Mutational analysis of a minibinder against an FeS cluster biogenesis protein

The target is an FeS cluster biogenesis domain-containing protein from Clostridia.

Target sequence: MKVFAPESAINALKEIIADNQDKPNNVRVYFAGFACSGPNFALALDSEIEGEDVSCDVEGIHFIMNQDEFLTYGNVIIQEMPNRGFVVMVENMPSNGDGGGGCSGCSGGCDC

Starting sequence of the 90-residue minibinder: SRMMLRALIDYAQFMAQYFRENYGPEYAEDIERILEEMKRGFEYPREEEKAMYRRFAAMARELAERNAGVGLLMHFFQILAEIFEDMANN

Computed backbone of the complex, before any changes:
Amino acid sequence: MKVFAPESAINALKEIIADNQDKPNNVRVYFAGFACSGPNFALALDSEIEGEDVSCDVEGIHFIMNQDEFLTYGNVIIQEMPNRGFVVMVENMPSNGDGGGGCSGCSGGCDC
Amino acid sequence: SRMMLRALIDYAQFMAQYFRENYGPEYAEDIERILEEMKRGFEYPREEEKAMYRRFAAMARELAERNAGVGLLMHFFQILAEIFEDMANN
Repeated sequence: MKVFAPESAINALKEIIADNQDKPNNVRVYFAGFACSGPNFALALDSEIEGEDVSCDVEGIHFIMNQDEFLTYGNVIIQEMPNRGFVVMVENMPSNGDGGGGCSGCSGGCDC
Repeated sequence: SRMMLRALIDYAQFMAQYFRENYGPEYAEDIERILEEMKRGFEYPREEEKAMYRRFAAMARELAERNAGVGLLMHFFQILAEIFEDMANN
């Protein structure tokens, strides 16, 4: 497992860990459901599950991810955005297939 | 805001470097194209900012479609488009 993040994202994560010392200090990357633009990933402070997680260390942060999710989605890219939090991407994002078409502008007989 | 535009420029620069190193320089070309447009965004007067953000969102949507064969790159452009759309609509 690899995590790619600029220094600004790493520093923001370190601040969150320091402000939440009552929580585990591992950063879990997890699948958080589907959004309109595809699978959505998020971050949480969590305990490592031996035998179920893969992990890596980047700039003193211990990242964890479920091993089945890692095998499906691959390595992780993290960015921090002001007023939006963290943007999390994975290397094996699925390509879009063809979406459903719109309705042609026909009257009385449109089969949309 | 202009702060978010700076952050998006930094994000695009990071991703351009990522693609140059991990996929090859041809995969960064569309990122660099929109990046140059975004950098000129600081020259716009404030009353034109929402129109500018709509234009950047439209460009990002077009680039996502052009790069649909590379899922990560398509997703990157979709994220840019969503953020610029939010900035345009506030």

None of these binders has been made or assayed, and all structures and effects on binding are computed predictions.

The first design adds F14D and G71L to the starting binder, the initial reference, and predicted binding is greatly reduced. In the reference, Phe14 of binder helix 1 rests against target Phe4, Ala5 and Pro6, while Gly71 of helix 4 grazes target Met93, Pro94 and Ser95. The variant cannot be placed reliably on the target. A charge on a nonpolar patch, added bulk at position 71, or both could be responsible.

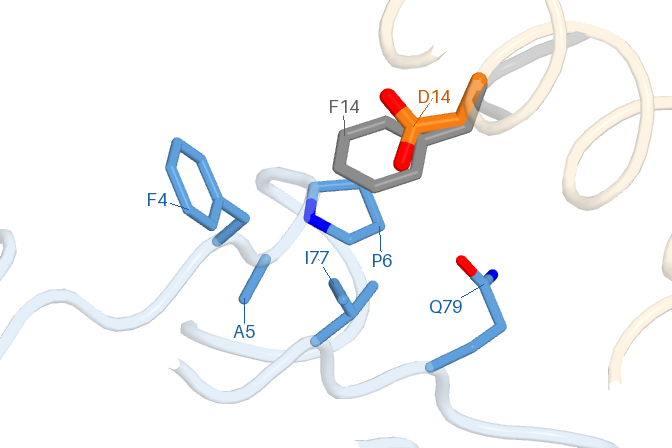
F14D overlaid on the reference pose near target Phe4, Ala5 and Pro6, with the old side chain gray, the new one orange and target residues blue. Dashes in these pictures mark polar contacts in a single prediction; the description keeps to bonds found in a majority of the models.

With Y44I, predicted binding is essentially unchanged, and the mutation is not kept. Position 44 lies in a binder loop, where neither tyrosine nor isoleucine makes a lasting contact with the target. Binder His75 picks up a contact with target Ser37, to no evident benefit.

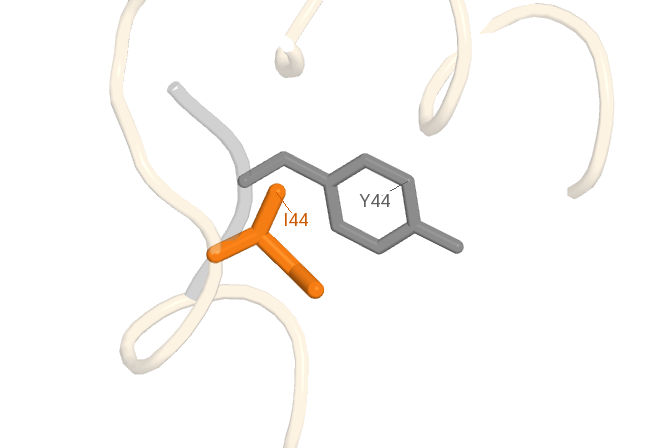
Y44I in a binder loop, with no target residue near enough to be drawn.

M15R is predicted to be very harmful. Met15, on binder helix 1, lies against target Met89, and with arginine in its place no dependable binding mode emerges. Two methionines make a pliable, nonpolar pair, and burying a charged guanidinium group there would probably carry a high cost in lost hydration.

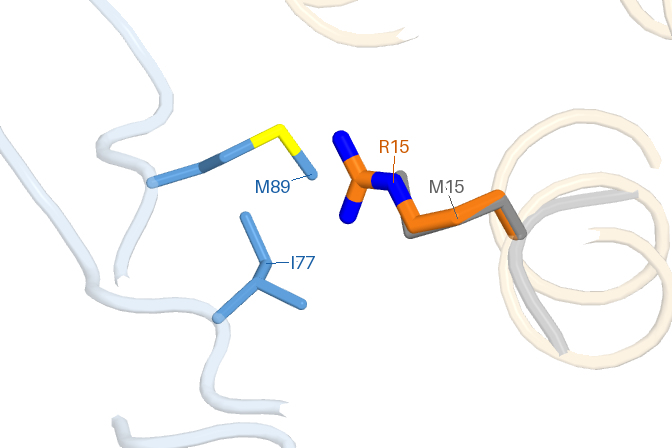
M15R overlaid on the reference pose, beside target Ile77 and Met89.

The design combining A7L and M15F, both on helix 1, is expected to be a weaker binder. Leu7 meets target Pro82 as alanine did, and Phe15 keeps the contact with target Met89 while also reaching Ile77. These contacts do not explain the decline. Either larger side chain may fit less comfortably, but their effects cannot be separated.

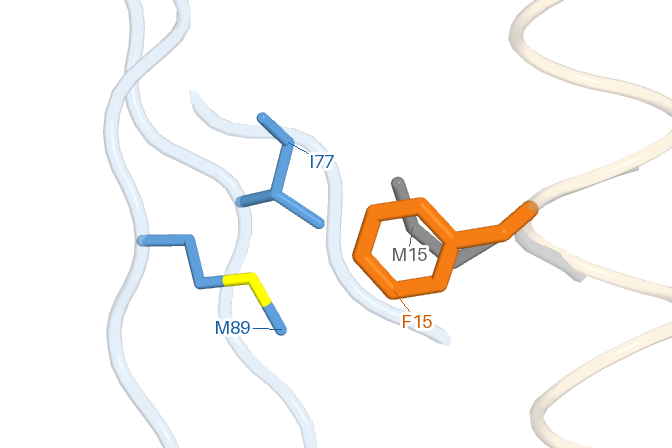
M15F with target Ile77 and Met89.

When F14L is paired with I83E, the modelled interface deteriorates. Leu14 only skims the target around Phe4, Pro6 and Ile77 to Gln79, whereas phenylalanine sat firmly on Phe4, Ala5 and Pro6. On helix 4, Glu83 stays against target Arg84 and adds a salt bridge to it. Binder Leu72 gains target Met93, but binder Met74 and Ile79 lose target Asn96 and Val87, respectively. The new charge pair apparently fails to make up for looser packing.

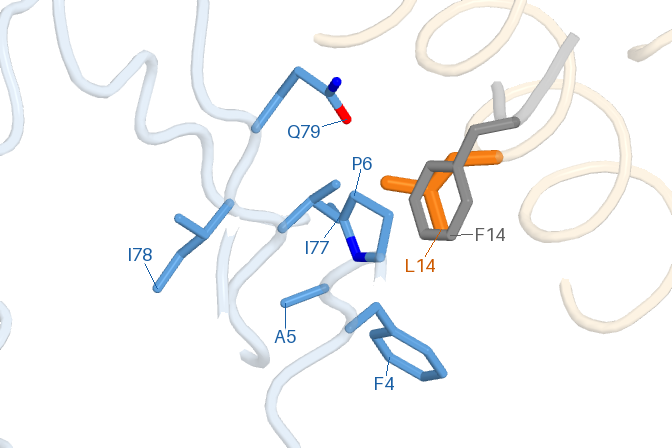
F14L among target Phe4, Ala5, Pro6, Ile77, Ile78 and Gln79.

The predicted effect of I79Q with I83Q, both on helix 4, is negative. Binder Ile79 fits against target Val87 and Met89, which glutamine scarcely reaches. Binder Gln83 preserves the contact with target Arg84, and Leu72 gains one with target Met93. Weaker hydrophobic packing at position 79 is a plausible cause, although neither mutation is examined alone.

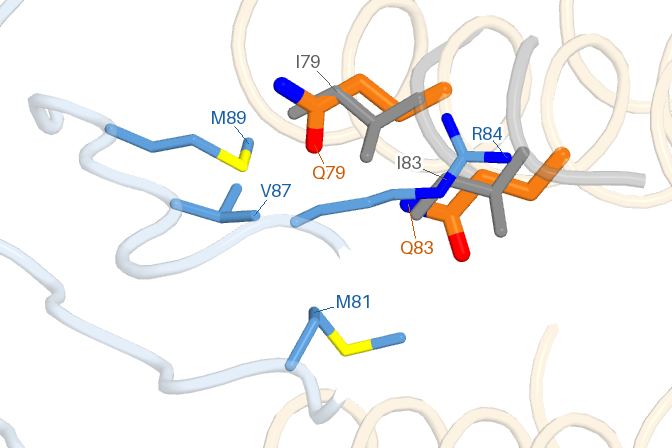
I79Q and I83Q with target Met81, Arg84, Val87 and Met89.

L72Y sharply reduces predicted binding. In the reference, Leu72 of helix 4 nestles among target Ile77, Met89 and Glu91, whereas the tyrosine variant has no well-defined position on the target. The site seems to suit a compact aliphatic side chain and may lack room for a long, rigid ring tipped with a hydroxyl.

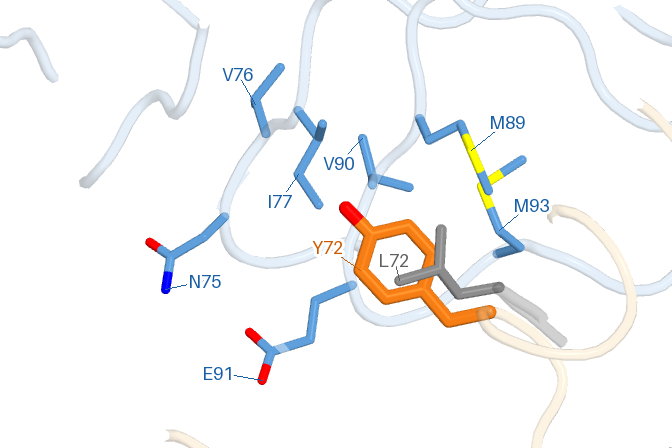
L72Y and nearby target residues, including Ile77, Met89, Glu91 and Met93.

M74S is predicted to be harmless but offers no gain, so it is not carried forward. Met74 of helix 4 leans on Ser95 and Asn96 in a target loop, and the shorter serine retains only a faint contact with Asn96. Packing a methionine against this polar stretch appears to contribute little.

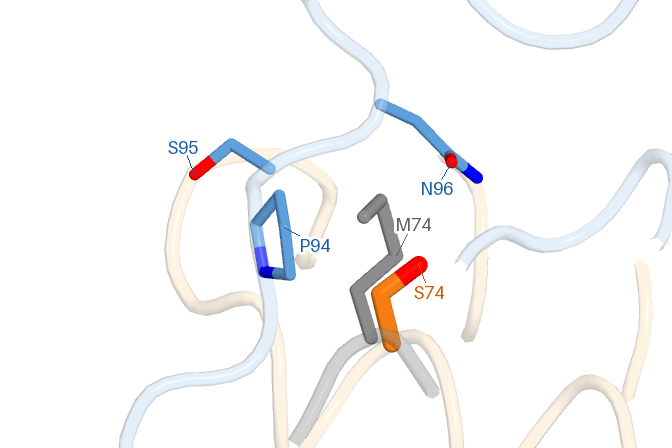
M74S beside target Pro94, Ser95 and Asn96.

Together, M4Y and Y23I on helix 1 leave predicted binding about the same, and the reference stands. Binder Met4 contacts target Met81 and Pro82, while Tyr4 contacts Pro82 and Asn83 and forms a hydrogen bond with the latter. Ile23 gives up the marginal contact of Tyr23 with target Glu91. Elsewhere, binder Phe14 reaches target Gln79 and binder Asn22 reaches target Phe4. The gains and losses may cancel, or each may be minor.

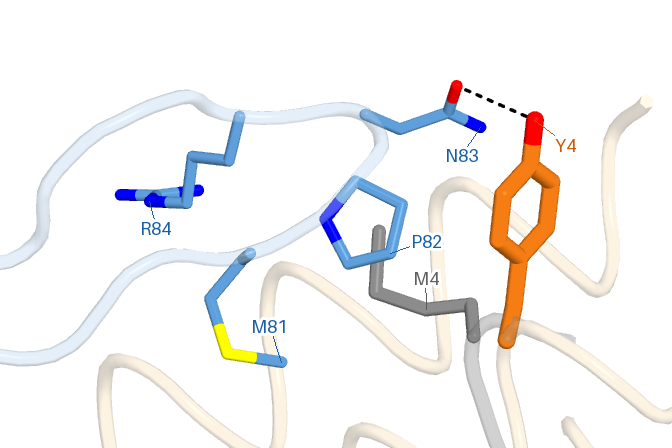
M4Y with target Met81, Pro82, Asn83 and Arg84.

In the design carrying A7E and L72P, the modelled interface deteriorates severely. Glu7 still lies against target Pro82, but Pro72 keeps only target Glu91 of the leucine's partners, losing Ile77 and Met89. Binder Tyr11 also parts from target Met89 and binder Phe14 from target Phe4, although Met15 gains target Ile77. Proline probably strips away central packing and may distort helix 4, while the new charge at position 7 could add to the damage.

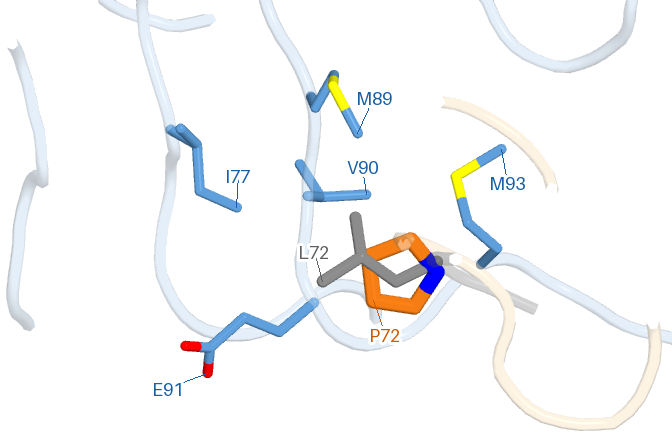
L72P with target Ile77, Met89, Val90, Glu91 and Met93.

M4S and Q78M have a neutral predicted effect, and neither is retained. Ser4 loses the methionine's contacts with target Met81 and Pro82, while Met78 on helix 4 meets target Ser37 just as glutamine did. Binder Tyr11 and Phe14 gain contacts with target Val87 and Gln79, respectively. A large side chain at binder position 4 thus appears dispensable.

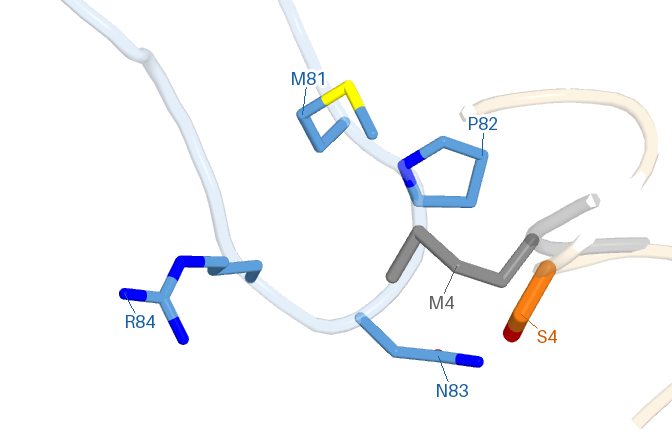
M4S near target Met81, Pro82, Asn83 and Arg84.

With F14I and E82I, the design is expected to be a much weaker binder. It adopts a different pose, in which Ile14 contacts target Met89 instead of Phe4, Ala5 and Pro6. The salt bridge from Glu82 on helix 4 to target Arg84 is gone, and Ile82 merely brushes target Phe4. Either loss could drive the rearrangement. All three designs that replace Phe14 fare worse, which suggests that its ring matters, though each includes a second mutation.

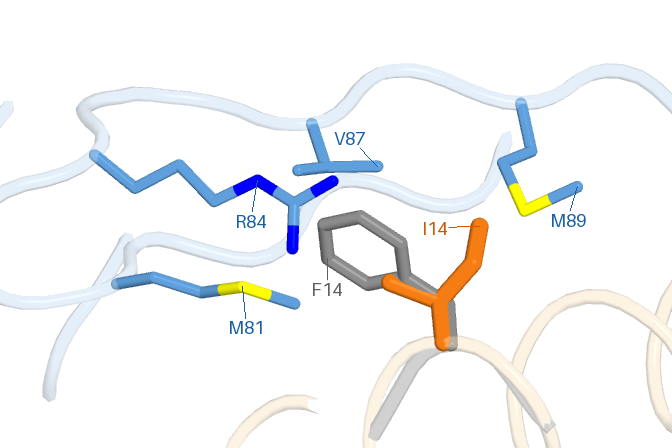
F14I with the reference binder overlaid on the variant's pose, near target Met81, Arg84, Val87 and Met89.

H75Q makes no appreciable difference to predicted binding, and histidine stays. His75 of helix 4 rests on target Met93; glutamine holds that contact and adds Met89. The two polar side chains have similar reach, which may be why they are interchangeable here.

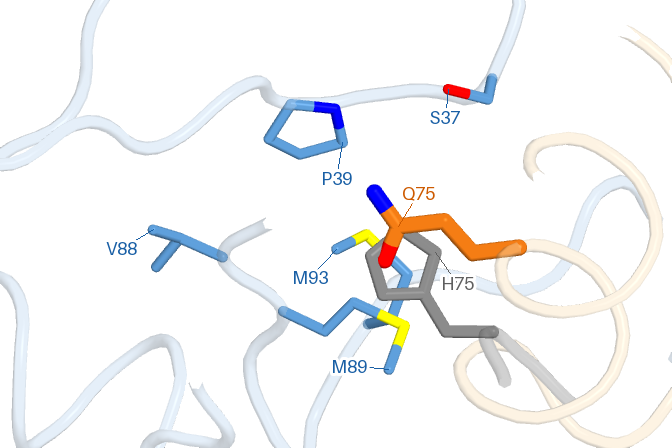
H75Q with target Ser37, Pro39, Val88, Met89 and Met93.

Predicted binding is unchanged by A7G, which is not adopted. Without the methyl group that met target Pro82, this helix 1 position makes only glancing contact with Met81 and Pro82. Binder Met4, Tyr11 and Phe14 gain contacts with target Arg84, Val87 and Gln79, respectively, which may offset a small loss.

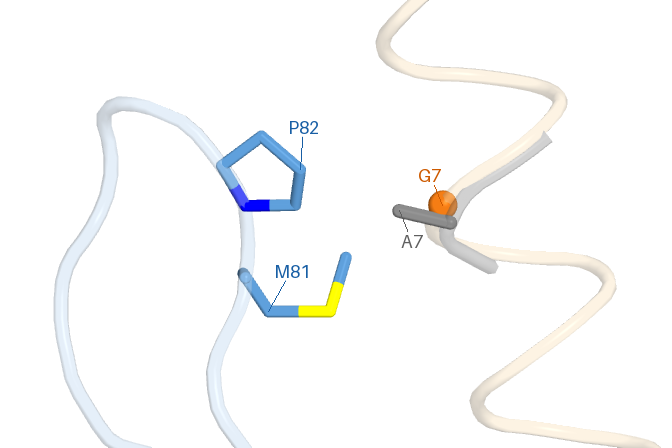
A7G opposite target Met81 and Pro82.

With Y18F and M74R, the modelled interface improves, and this design becomes the reference. Phe18 on helix 1 keeps the tyrosine's packing against target Phe4, Ile77 and Glu91 but loses its hydrogen bond to Glu91, which now accepts one from binder Tyr23. Arg74 trades the methionine's packing against target Ser95 and Asn96 for a hydrogen bond to the Ser95 backbone, and binder Met4 gains target Arg84. The benefit could come from a less polar ring on a largely nonpolar patch, from a polar partner for the target loop, or from both.

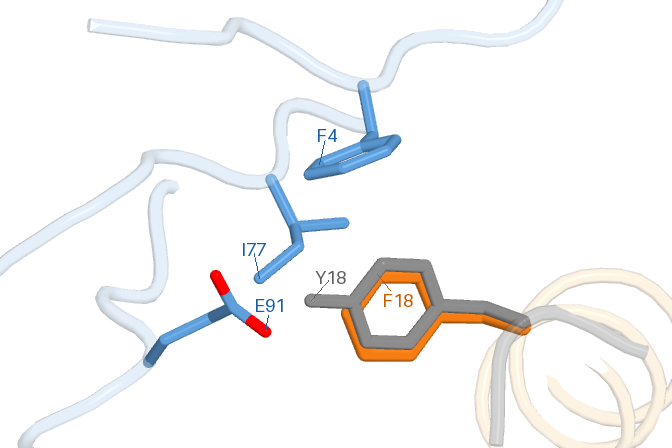
Y18F with target Phe4, Ile77 and Glu91.

Y11F, added to this new reference, is predicted to be helpful and is carried forward. Phe11 on helix 1 contacts the same target residues as tyrosine: Gln79, Met81 and Met89. Packing around target Met81 shifts, with binder Met4 and Ile83 gaining contact and Leu8 losing it. Since the mutation removes only a hydroxyl, a likely explanation is that the two target methionines prefer a wholly nonpolar ring.

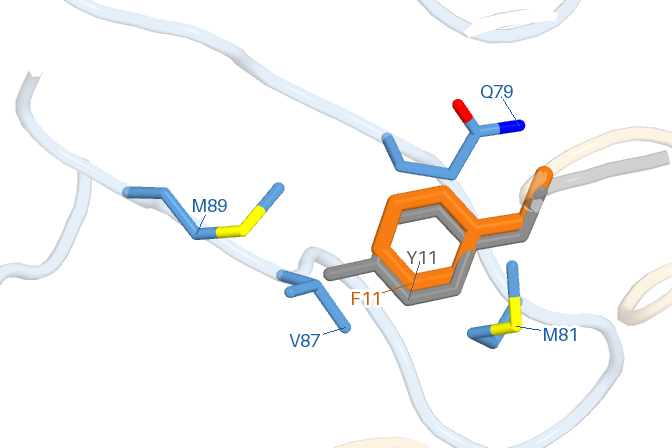
Y11F with target Gln79, Met81, Val87 and Met89.

The predicted effect of F18R on the updated reference is strongly negative, and Phe18 is retained. Arg18 still lies along target Phe4 and Ile77 and forms a salt bridge with Glu91, while binder Met15 gains target Ile77. However, binder Tyr23 loses its hydrogen bond to Glu91. Arginine probably covers the nonpolar patch less well than either aromatic ring, and its salt bridge may simply displace an existing polar interaction.

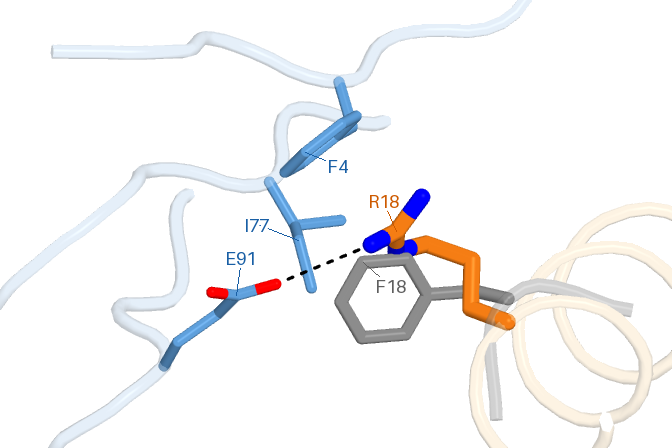
F18R with target Phe4, Ile77 and Glu91.

The best design overall carries Y11F, Y18F and M74R. Its interface is modelled with confidence, and it is expected to be a much stronger binder than the starting design.

Final sequence: SRMMLRALIDFAQFMAQFFRENYGPEYAEDIERILEEMKRGFEYPREEEKAMYRRFAAMARELAERNAGVGLLRHFFQILAEIFEDMANN

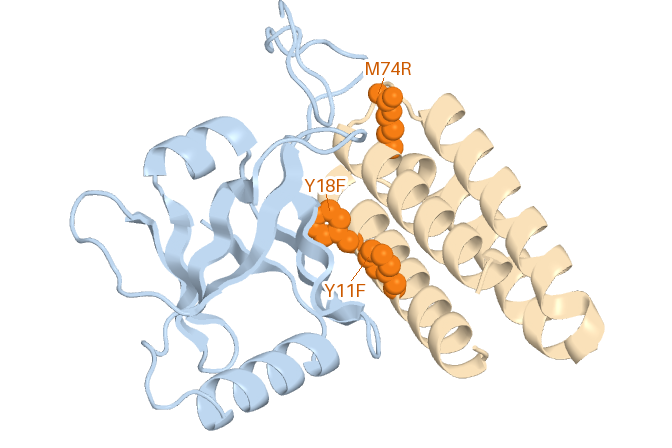
The final complex, with the target pale blue, the binder pale orange and the side chains changed by Y11F, Y18F and M74R as orange spheres.

The predictions favor a binder that covers the target's nonpolar strand residues, Phe4, Ile77, Met81, Val87 and Met89, with closely fitting hydrophobic side chains. On helix 1 this means phenylalanine at 11, aromatic rings at 14 and 18, and a flexible nonpolar residue such as methionine at 15. On helix 4 it means leucine at 72 and probably isoleucine at 79, with Ile83 alongside. Single mutations support the choices at 11, 15, 18 and 72, whereas those at 14, 79 and 83 rest on paired changes.

Polar groups are best placed around this core. In the final model, binder Tyr23 forms a hydrogen bond with target Glu91, and binder Asp86, rather than Glu82, pairs with target Arg84. Arg74 belongs to a favorable pair of mutations but is not among the final model's steady contacts, so its role is uncertain. Binder positions 4, 7, 23, 44, 74, 75 and 78 each tolerate at least one substitution. The predictions argue against charges at 14, 15 or 18, even where a salt bridge forms, against tyrosine or proline at 72, and, less directly, against an aliphatic residue at 14, extra bulk at 15 or a polar residue at 79.